# Mutating a minibinder against a bacterial CheW-like protein

The target was a bacterial CheW-like domain-containing protein.

Target sequence: MRNKIAPTVTQPDELQQFSTFYLAEALCGIDIGLIHEITKDFRITKVPLAPDHVVGIMNLRGQIVTVINQSRKIGFTPTPLDGTSSIIIVASKGGEQVGLLVDQIKDVIAVPKRQIAPSPSNVKGAQGKFFAGVVRIEDQELMAVLNVDAVLAP

Starting minibinder: SSRRERRIRRRRERQLEDLIDEFFRVLGREDPEGSLRAILRRARRLLRRARGPALRRVARLTRNFIRILQIFIRQAQ

Predicted starting complex, target first:
């Protein structure tokens, strides 16, 4: 008798998932699709004459990975190498693996993409390019969305 | 914690929430830098009043907000 009724599905908000971490006191996020792994167990070899934001290199299962103190590159207090920090391994657009030093790993969260306020487009300083946006994840907490390509650029 | 401590904590929480609400309103403006700097001064004042163990979480969240404000002030220049 009644064979035409299909329920209408309201489309849910599109979610974006972030691995979160602190850079100094700022809560930051990177899209989890960019992350290959996270490690707290690493050994760094210094590279003479490297830029100040380059911590050094590490051996990741036979691959040489450059490690960046992204806090230093962004202009924050540099992340210390005192056993409390972690490294997030990401891939550049060219497929090269790079390590990003972070102060403290936090939870993975999912937020509606529409809730992410984009960074203002009228940026005069180079540091403005390191963050793509900001989102409120609780009544009192903000997360800055990192522009990984900008952090990886020379 | 005592009733007085909870009331002070809730007041500081509301102050931070109001500053965050204002921050998002200001980001939509054409030239937000002056307004962002005013919010930063108010957030720093709030942080100075968020002392002691009962306000530890509020202080942490306010420092997070201050750092993010500083990011967006640099981007507004």
């Amino acid at each position: 008798m009644r064979n035409k009724i299909a329920p209408t599905v309201t489309q849910p908000d599109e979610l974006q998932q972030f691995s979160t971490f602190y850079l100094a006191e700022a809560l930051c996020g990177i899209d989890i699709g960019l992350i290959h792994e996270i490690t707290k167990d690493f050994r760094i070899t210094k590279v003479p004459l490297a830029p100040d934001h380059v911590v050094g290199i590490m051996n990741l299962r036979g691959q040489i990975v450059t490690v960046i103190n992204q806090s230093r590159k962004i202009g924050f207090t540099p992340t210390p190498l005192d056993g409390t920090s972690s490294i997030i391994i990401v891939a550049s657009k060219g497929g090269e693996q790079v390590g990003l030093l972070v102060d403290q790993i936090k939870d993975v969260i999912a937020v509606p993409k529409r809730q992410i306020a984009p960074s203002p487009s009228n940026v005069k300083g180079a540091q403005g390019k390191f963050f793509a946006g900001v989102v409120r994840i609780e009544d009192q907490e903000l997360m800055a969305v990192l522009n990984v390509d900008a952090v990886l650029a020379p | 914690s005592s009733r007085r401590e909870r009331r002070i904590r809730r007041r500081r929480e509301r102050q931070l929430e109001d500053l965050i609400d204002e921050f998002f309103r200001v980001l939509g403006r054409e030239d937000p830098e002056g307004s962002l700097r005013a919010i930063l001064r108010r957030a720093r004042r709030l942080l100075r009043r968020a002392r002691g163990p009962a306000l530890r979480r509020v202080a942490r969240l306010t420092r997070n907000f201050i750092r993010i404000l500083q990011i967006f002030i640099r981007q507004a220049q």

All structures and binding changes described here were predicted by computer, not measured.

## Step 1: Arg67Phe/Ile68Phe

In the binder's helix 3, Arg67 formed a salt bridge with target Glu25 and lay against Ala26 and Phe76, while Ile68 touched Leu142 and Met143. Replacing both with phenylalanine was predicted to diminish binding sharply. No reliable complex emerged, and the starting design remained the baseline. Lost charge pairing or crowding by the rings could have been responsible.

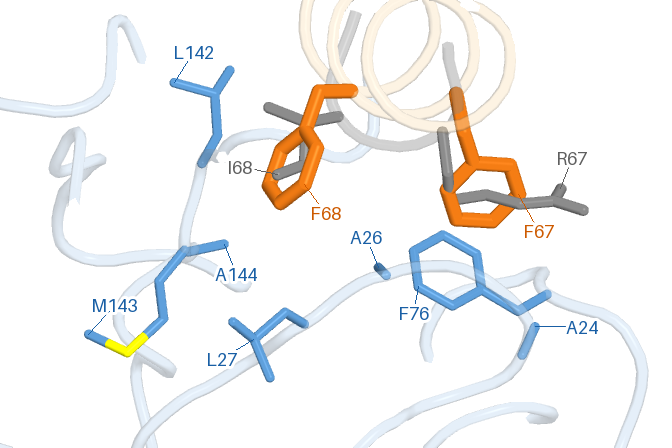
Arg67Phe/Ile68Phe is shown near target Ala26, Phe76, Leu142 and Met143, with old side chains gray, new ones orange and target residues blue. Dashes in these pictures mark polar contacts in a single prediction; only those that persist from model to model count as bonds in the text.

## Step 2: Arg63His

Binder Arg63, in helix 3, rested against target Glu25. With histidine there, the design ranked about level with the baseline, which was retained. His63 still touched Glu25, suggesting that this contact did not require arginine.

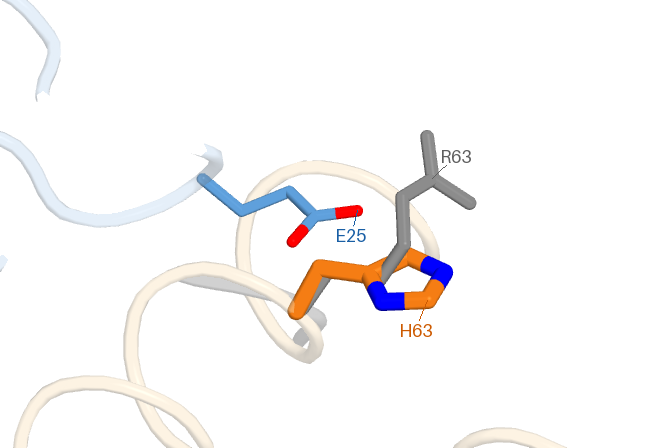
Arg63His is shown beside target Glu25.

## Step 3: Leu61Asn

Leu61, also in helix 3, lay against the target's Gln140 and Glu141. The asparagine variant was expected to be a weaker binder and was dropped. Asn61 reached only Gln140, and the binder lost its Arg57 salt bridge to Glu138 and its Arg60 hydrogen bond to Tyr22. Leucine's branched hydrocarbon probably seated this stretch of helix better.

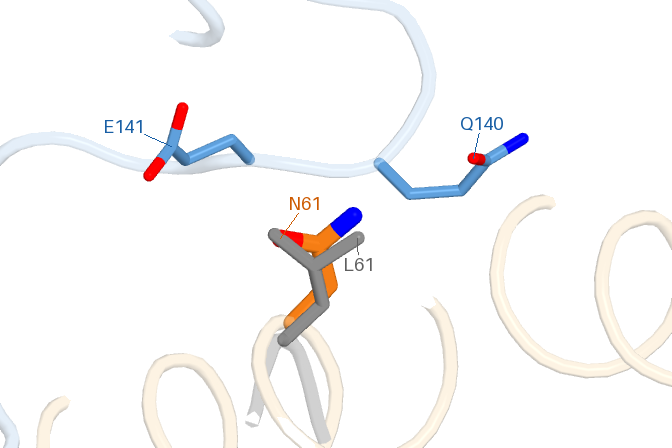
Leu61Asn is shown with target Gln140 and Glu141.

## Step 4: Glu17Ser

Glu17, in the binder's helix 1, hydrogen-bonded to target Gln140 and pressed against the similarly charged Asp139. With serine, the modelled interaction got stronger, and this design became the baseline. Ser17 hydrogen-bonded to Arg136 and Asp139. A small, neutral side chain likely relieved the repulsion while still suiting the polar surroundings.

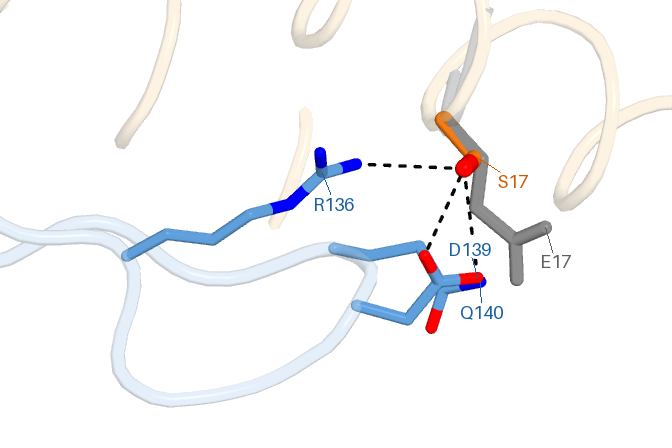
Glu17Ser is shown among target Arg136, Asp139 and Gln140.

## Step 5: Leu16Gln/Ile68Tyr

Binder Leu16, in helix 1, touched target Gln140, and Ile68 now sat against Leu142 and Ala144. The double mutant ranked far lower and was discarded. Its placement on the target was uncertain. As in step 1, an aromatic ring at 68 may have been too bulky, although neither step tested it alone.

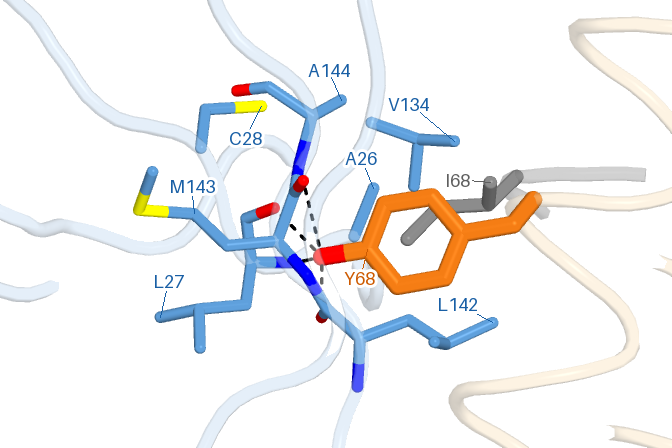
Ile68Tyr is shown near target Val134, Leu142, Met143 and Ala144.

## Step 6: Glu13Ile/Asn64Phe

Glu13, in helix 1, only grazed target Gln140, whereas Asn64, in helix 3, hydrogen-bonded to the backbone of target Leu27 and Leu142. The modelled interaction got much weaker with these mutations, so neither was kept. No dependable binding arrangement was found. Phenylalanine might have crowded the target backbone, but a contribution from Ile13 could not be excluded.

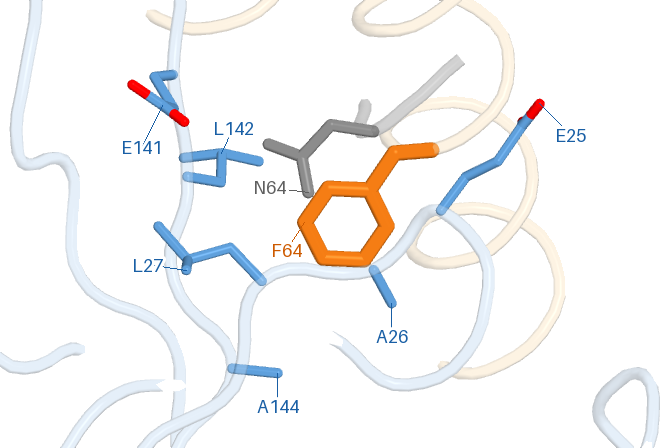
Asn64Phe is shown near target Ala26, Leu27 and Leu142.

## Step 7: Ile20Leu/Asn64Phe

Here the same mutation of Asn64 was paired with one at Ile20, a helix 1 residue nestled against target Arg136, Gln140 and Leu142. The combination was predicted to diminish binding and was rejected. Leu20 kept those partners, while Phe64 exchanged the backbone hydrogen bonds for contact with Ala26 and Leu142. The binder shifted, and Arg60 lost its salt bridge to target Glu141, possibly because the ring needed more room.

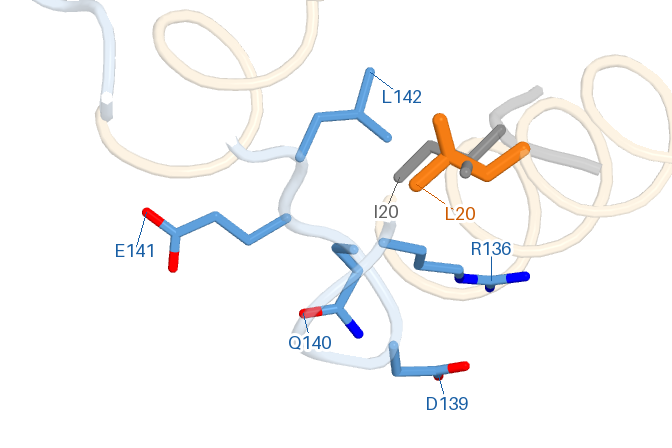
Ile20Leu is shown with target Arg136, Gln140 and Leu142.

## Step 8: Arg49Leu

Arg49, in the binder's helix 2, had no persistent contact with the target. Leucine left predicted binding essentially unchanged, and the baseline stood. Leu49 also stayed clear of the interface.

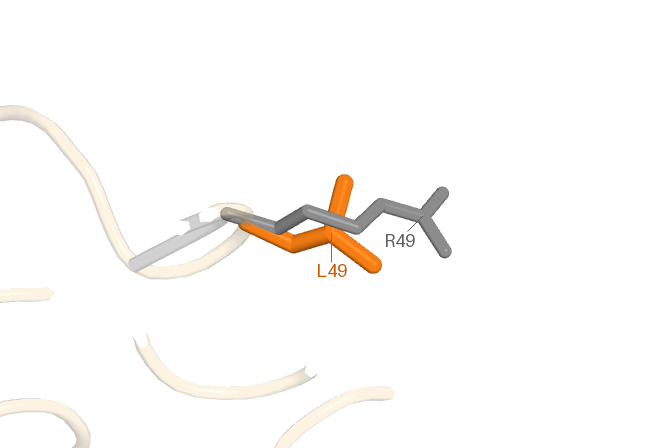
Arg49Leu is shown with no target residue close enough to draw.

## Step 9: Arg11Ile/Ser17Thr

In helix 1, Arg11 made no lasting target contact, while Ser17 hydrogen-bonded to target Arg136 and Asp139. This pair ranked about the same as the baseline and was not adopted. Ile11 remained off the interface, and Thr17 bonded to Gln140 instead. Being small and uncharged therefore seemed to matter more at 17 than having a particular partner.

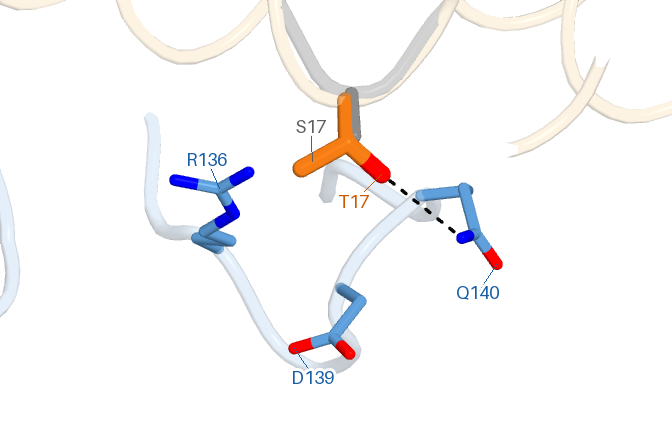
Ser17Thr is shown among target Arg136, Asp139 and Gln140.

## Step 10: Leu16Ala/Gln75Met

Binder Leu16 leaned on target Gln140. Gln75, near the end of helix 3, hydrogen-bonded to target Ser119, Ser121 and the backbone of Phe130 and Phe131, and also engaged Lys129. The variant was expected to be a much weaker binder and was set aside. Ala16 still touched Gln140, but Met75 simply lay against Ser119, Pro120 and Gly128. Losing glutamine's polar amide plausibly hurt, as might shrinking Leu16.

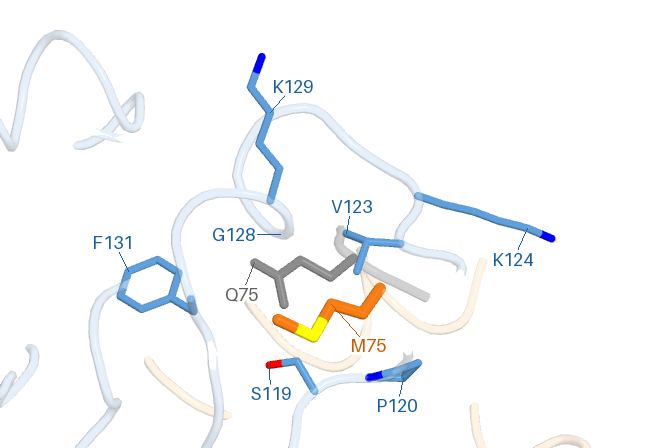
Gln75Met is shown near target Ser119, Pro120, Gly128 and Phe131.

## Step 11: Asp21Trp/Asn64Leu

Asp21, in helix 1, formed a salt bridge with target Arg136, and Asn64 bonded to the target backbone at Leu27 and Leu142. These mutations ranked far lower, leaving the baseline in place. The complex could not be modelled with confidence. Both put larger, greasier groups at polar contacts, so either could have been the cause.

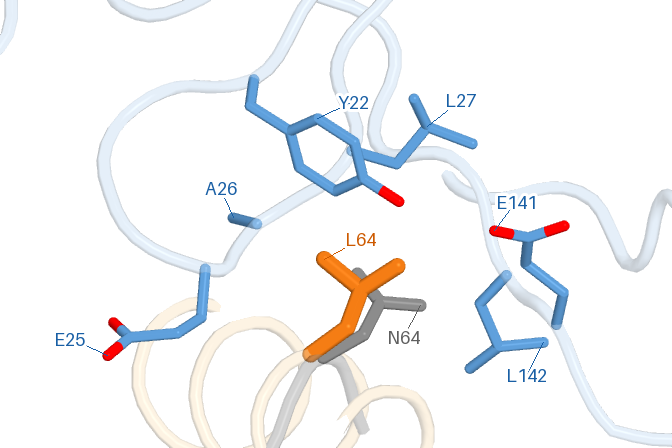
Asn64Leu is shown laid onto the earlier design's pose, near target Tyr22, Leu27 and Leu142.

## Step 12: Leu61Met

Binder Leu61, against target Gln140 and Glu141, was next exchanged for methionine. The modelled interaction got weaker, and leucine stayed. Like asparagine, methionine touched only Gln140, and binder Arg60 again lost its bond to Tyr22. Since methionine is also hydrophobic, leucine's shape appeared to be important.

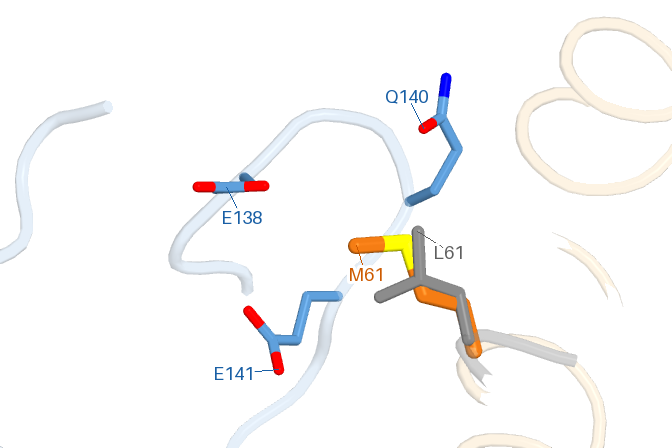
Leu61Met is shown near target Glu138, Gln140 and Glu141.

## Step 13: Asp18Asn/Val58Thr

Neither Asp18 in helix 1 nor Val58 in helix 3 touched the target consistently. Together, the mutations were predicted to boost binding, and both entered the baseline. The new residues made no stable target contacts either, so contacts did not explain the gain.

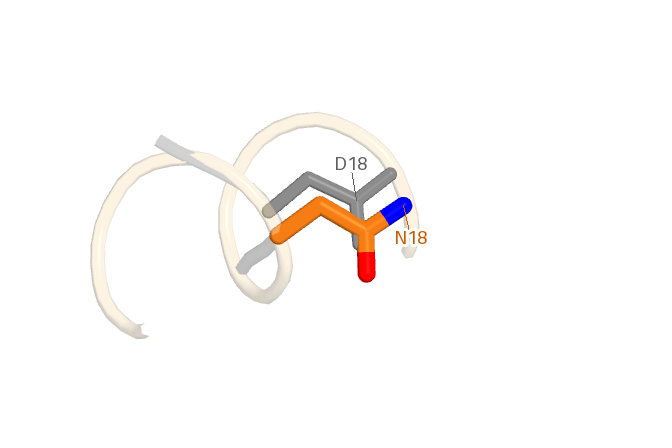
Asp18Asn is shown without any target residue nearby.

## Step 14: Arg11Ile/Asp31Asn

Binder Arg11 and the loop residue Asp31 both lacked regular target partners. The modelled interaction held roughly steady, and the pair was not carried forward. Ile11 and Asn31 gained no partners, while binder Glu13 lost contact with Gln140 at little apparent cost.

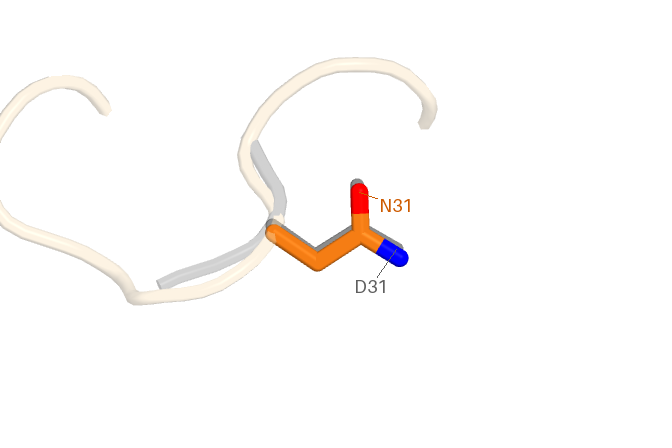
Asp31Asn is shown with no target residue in range.

## Step 15: Asn64Asp/Arg74Tyr

In helix 3, Asn64 bonded to the backbone of target Leu27 and Leu142, and Arg74 to that of target Ile74. The variant was expected to bind about as well as the baseline, which was kept. Asp64 hydrogen-bonded to Tyr22 instead, and Tyr74 rested on Lys124. Binder Arg60 lost its links to Tyr22 and Glu141, but new bonds elsewhere may have compensated. Position 64 thus seemed to accept another small polar residue more readily than a larger hydrophobic one.

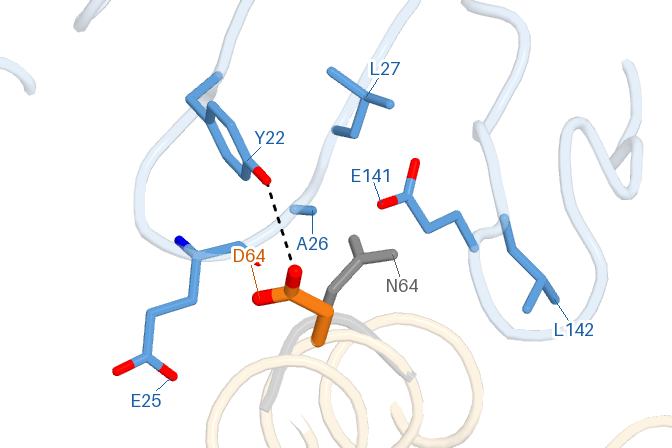
Asn64Asp is shown near target Tyr22, Leu27 and Leu142.

## Step 16: Gly28Pro/Arg49Leu

Gly28, in the loop after helix 1, and Arg49, in helix 2, had no sustained target contacts. The double mutant ranked higher and became the baseline. Neither new residue engaged the target, leaving the gain unexplained by contacts. Arg49Leu alone had been neutral on an earlier baseline, so proline may have helped by stiffening the loop, although it was never tested alone.

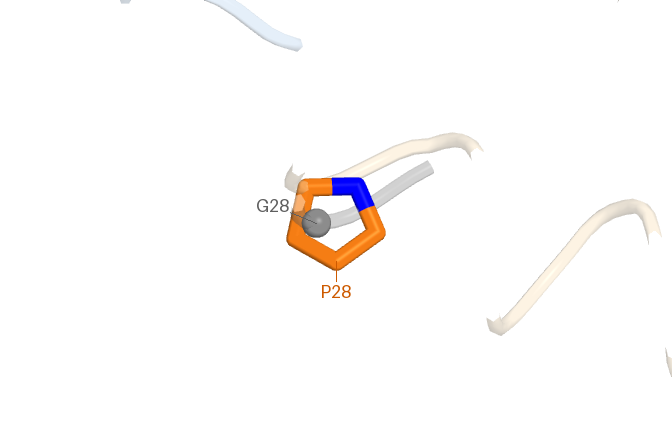
Gly28Pro is shown with no target residue near enough to include.

## Step 17: Ser17Gln/Gln75Met

Binder Ser17 bonded to target Arg136 and Asp139, while Gln75 now only brushed Ser119 and residues Gly128 to Phe131. Mutating both was predicted to diminish binding, and the baseline was retained. Gln17 touched Asp139 and Gln140 without hydrogen bonding. Met75 lay against Ser119, Val123 and Gly128 and made a backbone bond to Lys124. Glutamine may have been too long for position 17, but Met75, shared with step 10, was also suspect.

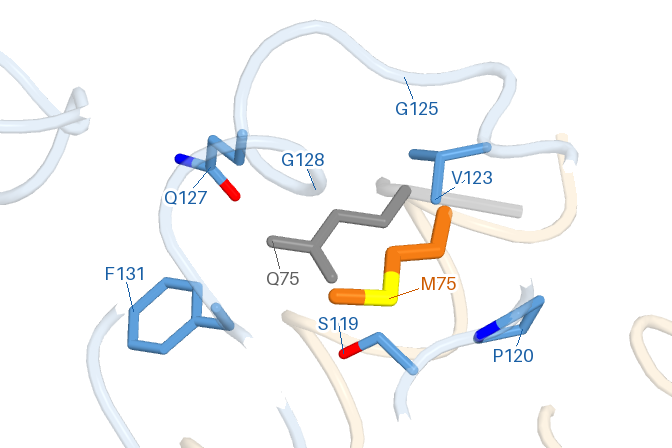
Gln75Met is shown near target Ser119, Val123 and Gly128.

## Step 18: Arg29Gln

Arg29, in the binder's loop, had no consistent target partner. Glutamine made no appreciable difference to the ranking and was not kept. It also stayed off the interface, where this charge seemed dispensable.

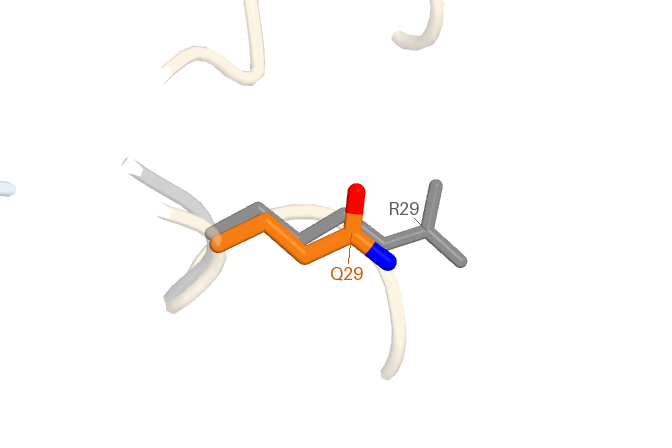
Arg29Gln is shown with no neighboring target residue.

## Step 19: Glu13Lys/Asp21Glu

In helix 1, Glu13 touched target Gln140 and Asp21 paired with Arg136. Predicted binding stayed about the same, as did the baseline. Lys13 made a backbone hydrogen bond to Gln140, and Glu21 scarcely reached Arg136. Binder Ser17 switched from Arg136 and Asp139 to Gln140, suggesting that this polar network could rearrange cheaply.

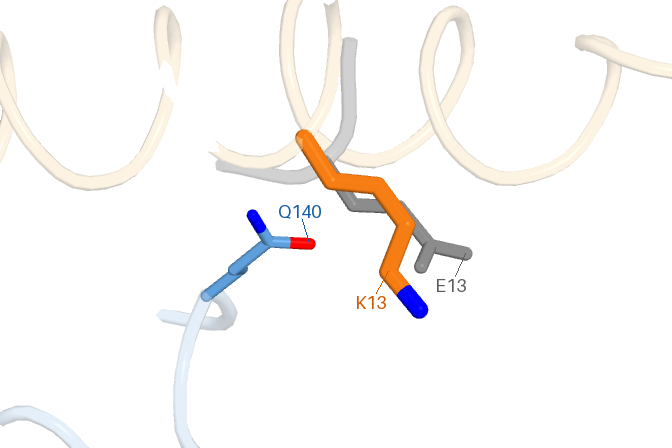
Glu13Lys is shown beside target Gln140.

## The resulting design

The best design came from step 16 and carried Glu17Ser, Asp18Asn, Gly28Pro, Arg49Leu and Val58Thr. Its interface was confidently modelled, and it was expected to be a much stronger binder than the starting design.

Final sequence: SSRRERRIRRRRERQLSNLIDEFFRVLPREDPEGSLRAILRRARRLLRLARGPALRRTARLTRNFIRILQIFIRQAQ

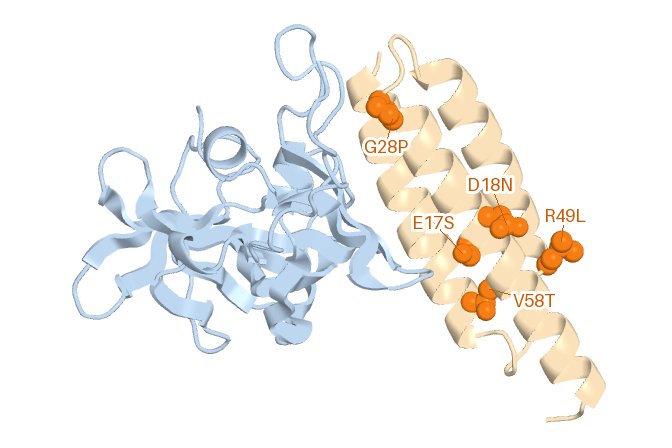
The final complex is shown with the target pale blue, the binder pale orange and the mutated side chains as orange spheres.

## What the predictions favored

The modelled interface rested on helices 1 and 3. Binder Phe23, Phe24, Phe65, Ile68 and Phe72 covered a hydrophobic patch around target Val134 and Leu142, and Ile71 met Phe76 and Phe131. Of these, only Ile68 was varied, and both designs with an aromatic ring there ranked far lower.

Around that patch, the predictions favored a small neutral side chain at binder position 17, avoiding negative charge beside target Asp139. They preferred leucine at 61 to asparagine or methionine. Binder Asp21, Arg57, Arg60 and Arg67 complemented target Arg136, Glu138, Glu141 and Glu25, respectively, although some of these pairings could lapse without a net penalty.

Paired mutations suggested, less firmly, keeping a small polar residue at 64, leucine at 16 and glutamine at 75, and avoiding larger hydrophobic groups at 64. Some predicted gains also came from residues outside the interface, so the binder's loop and other noncontacting positions merited attention too.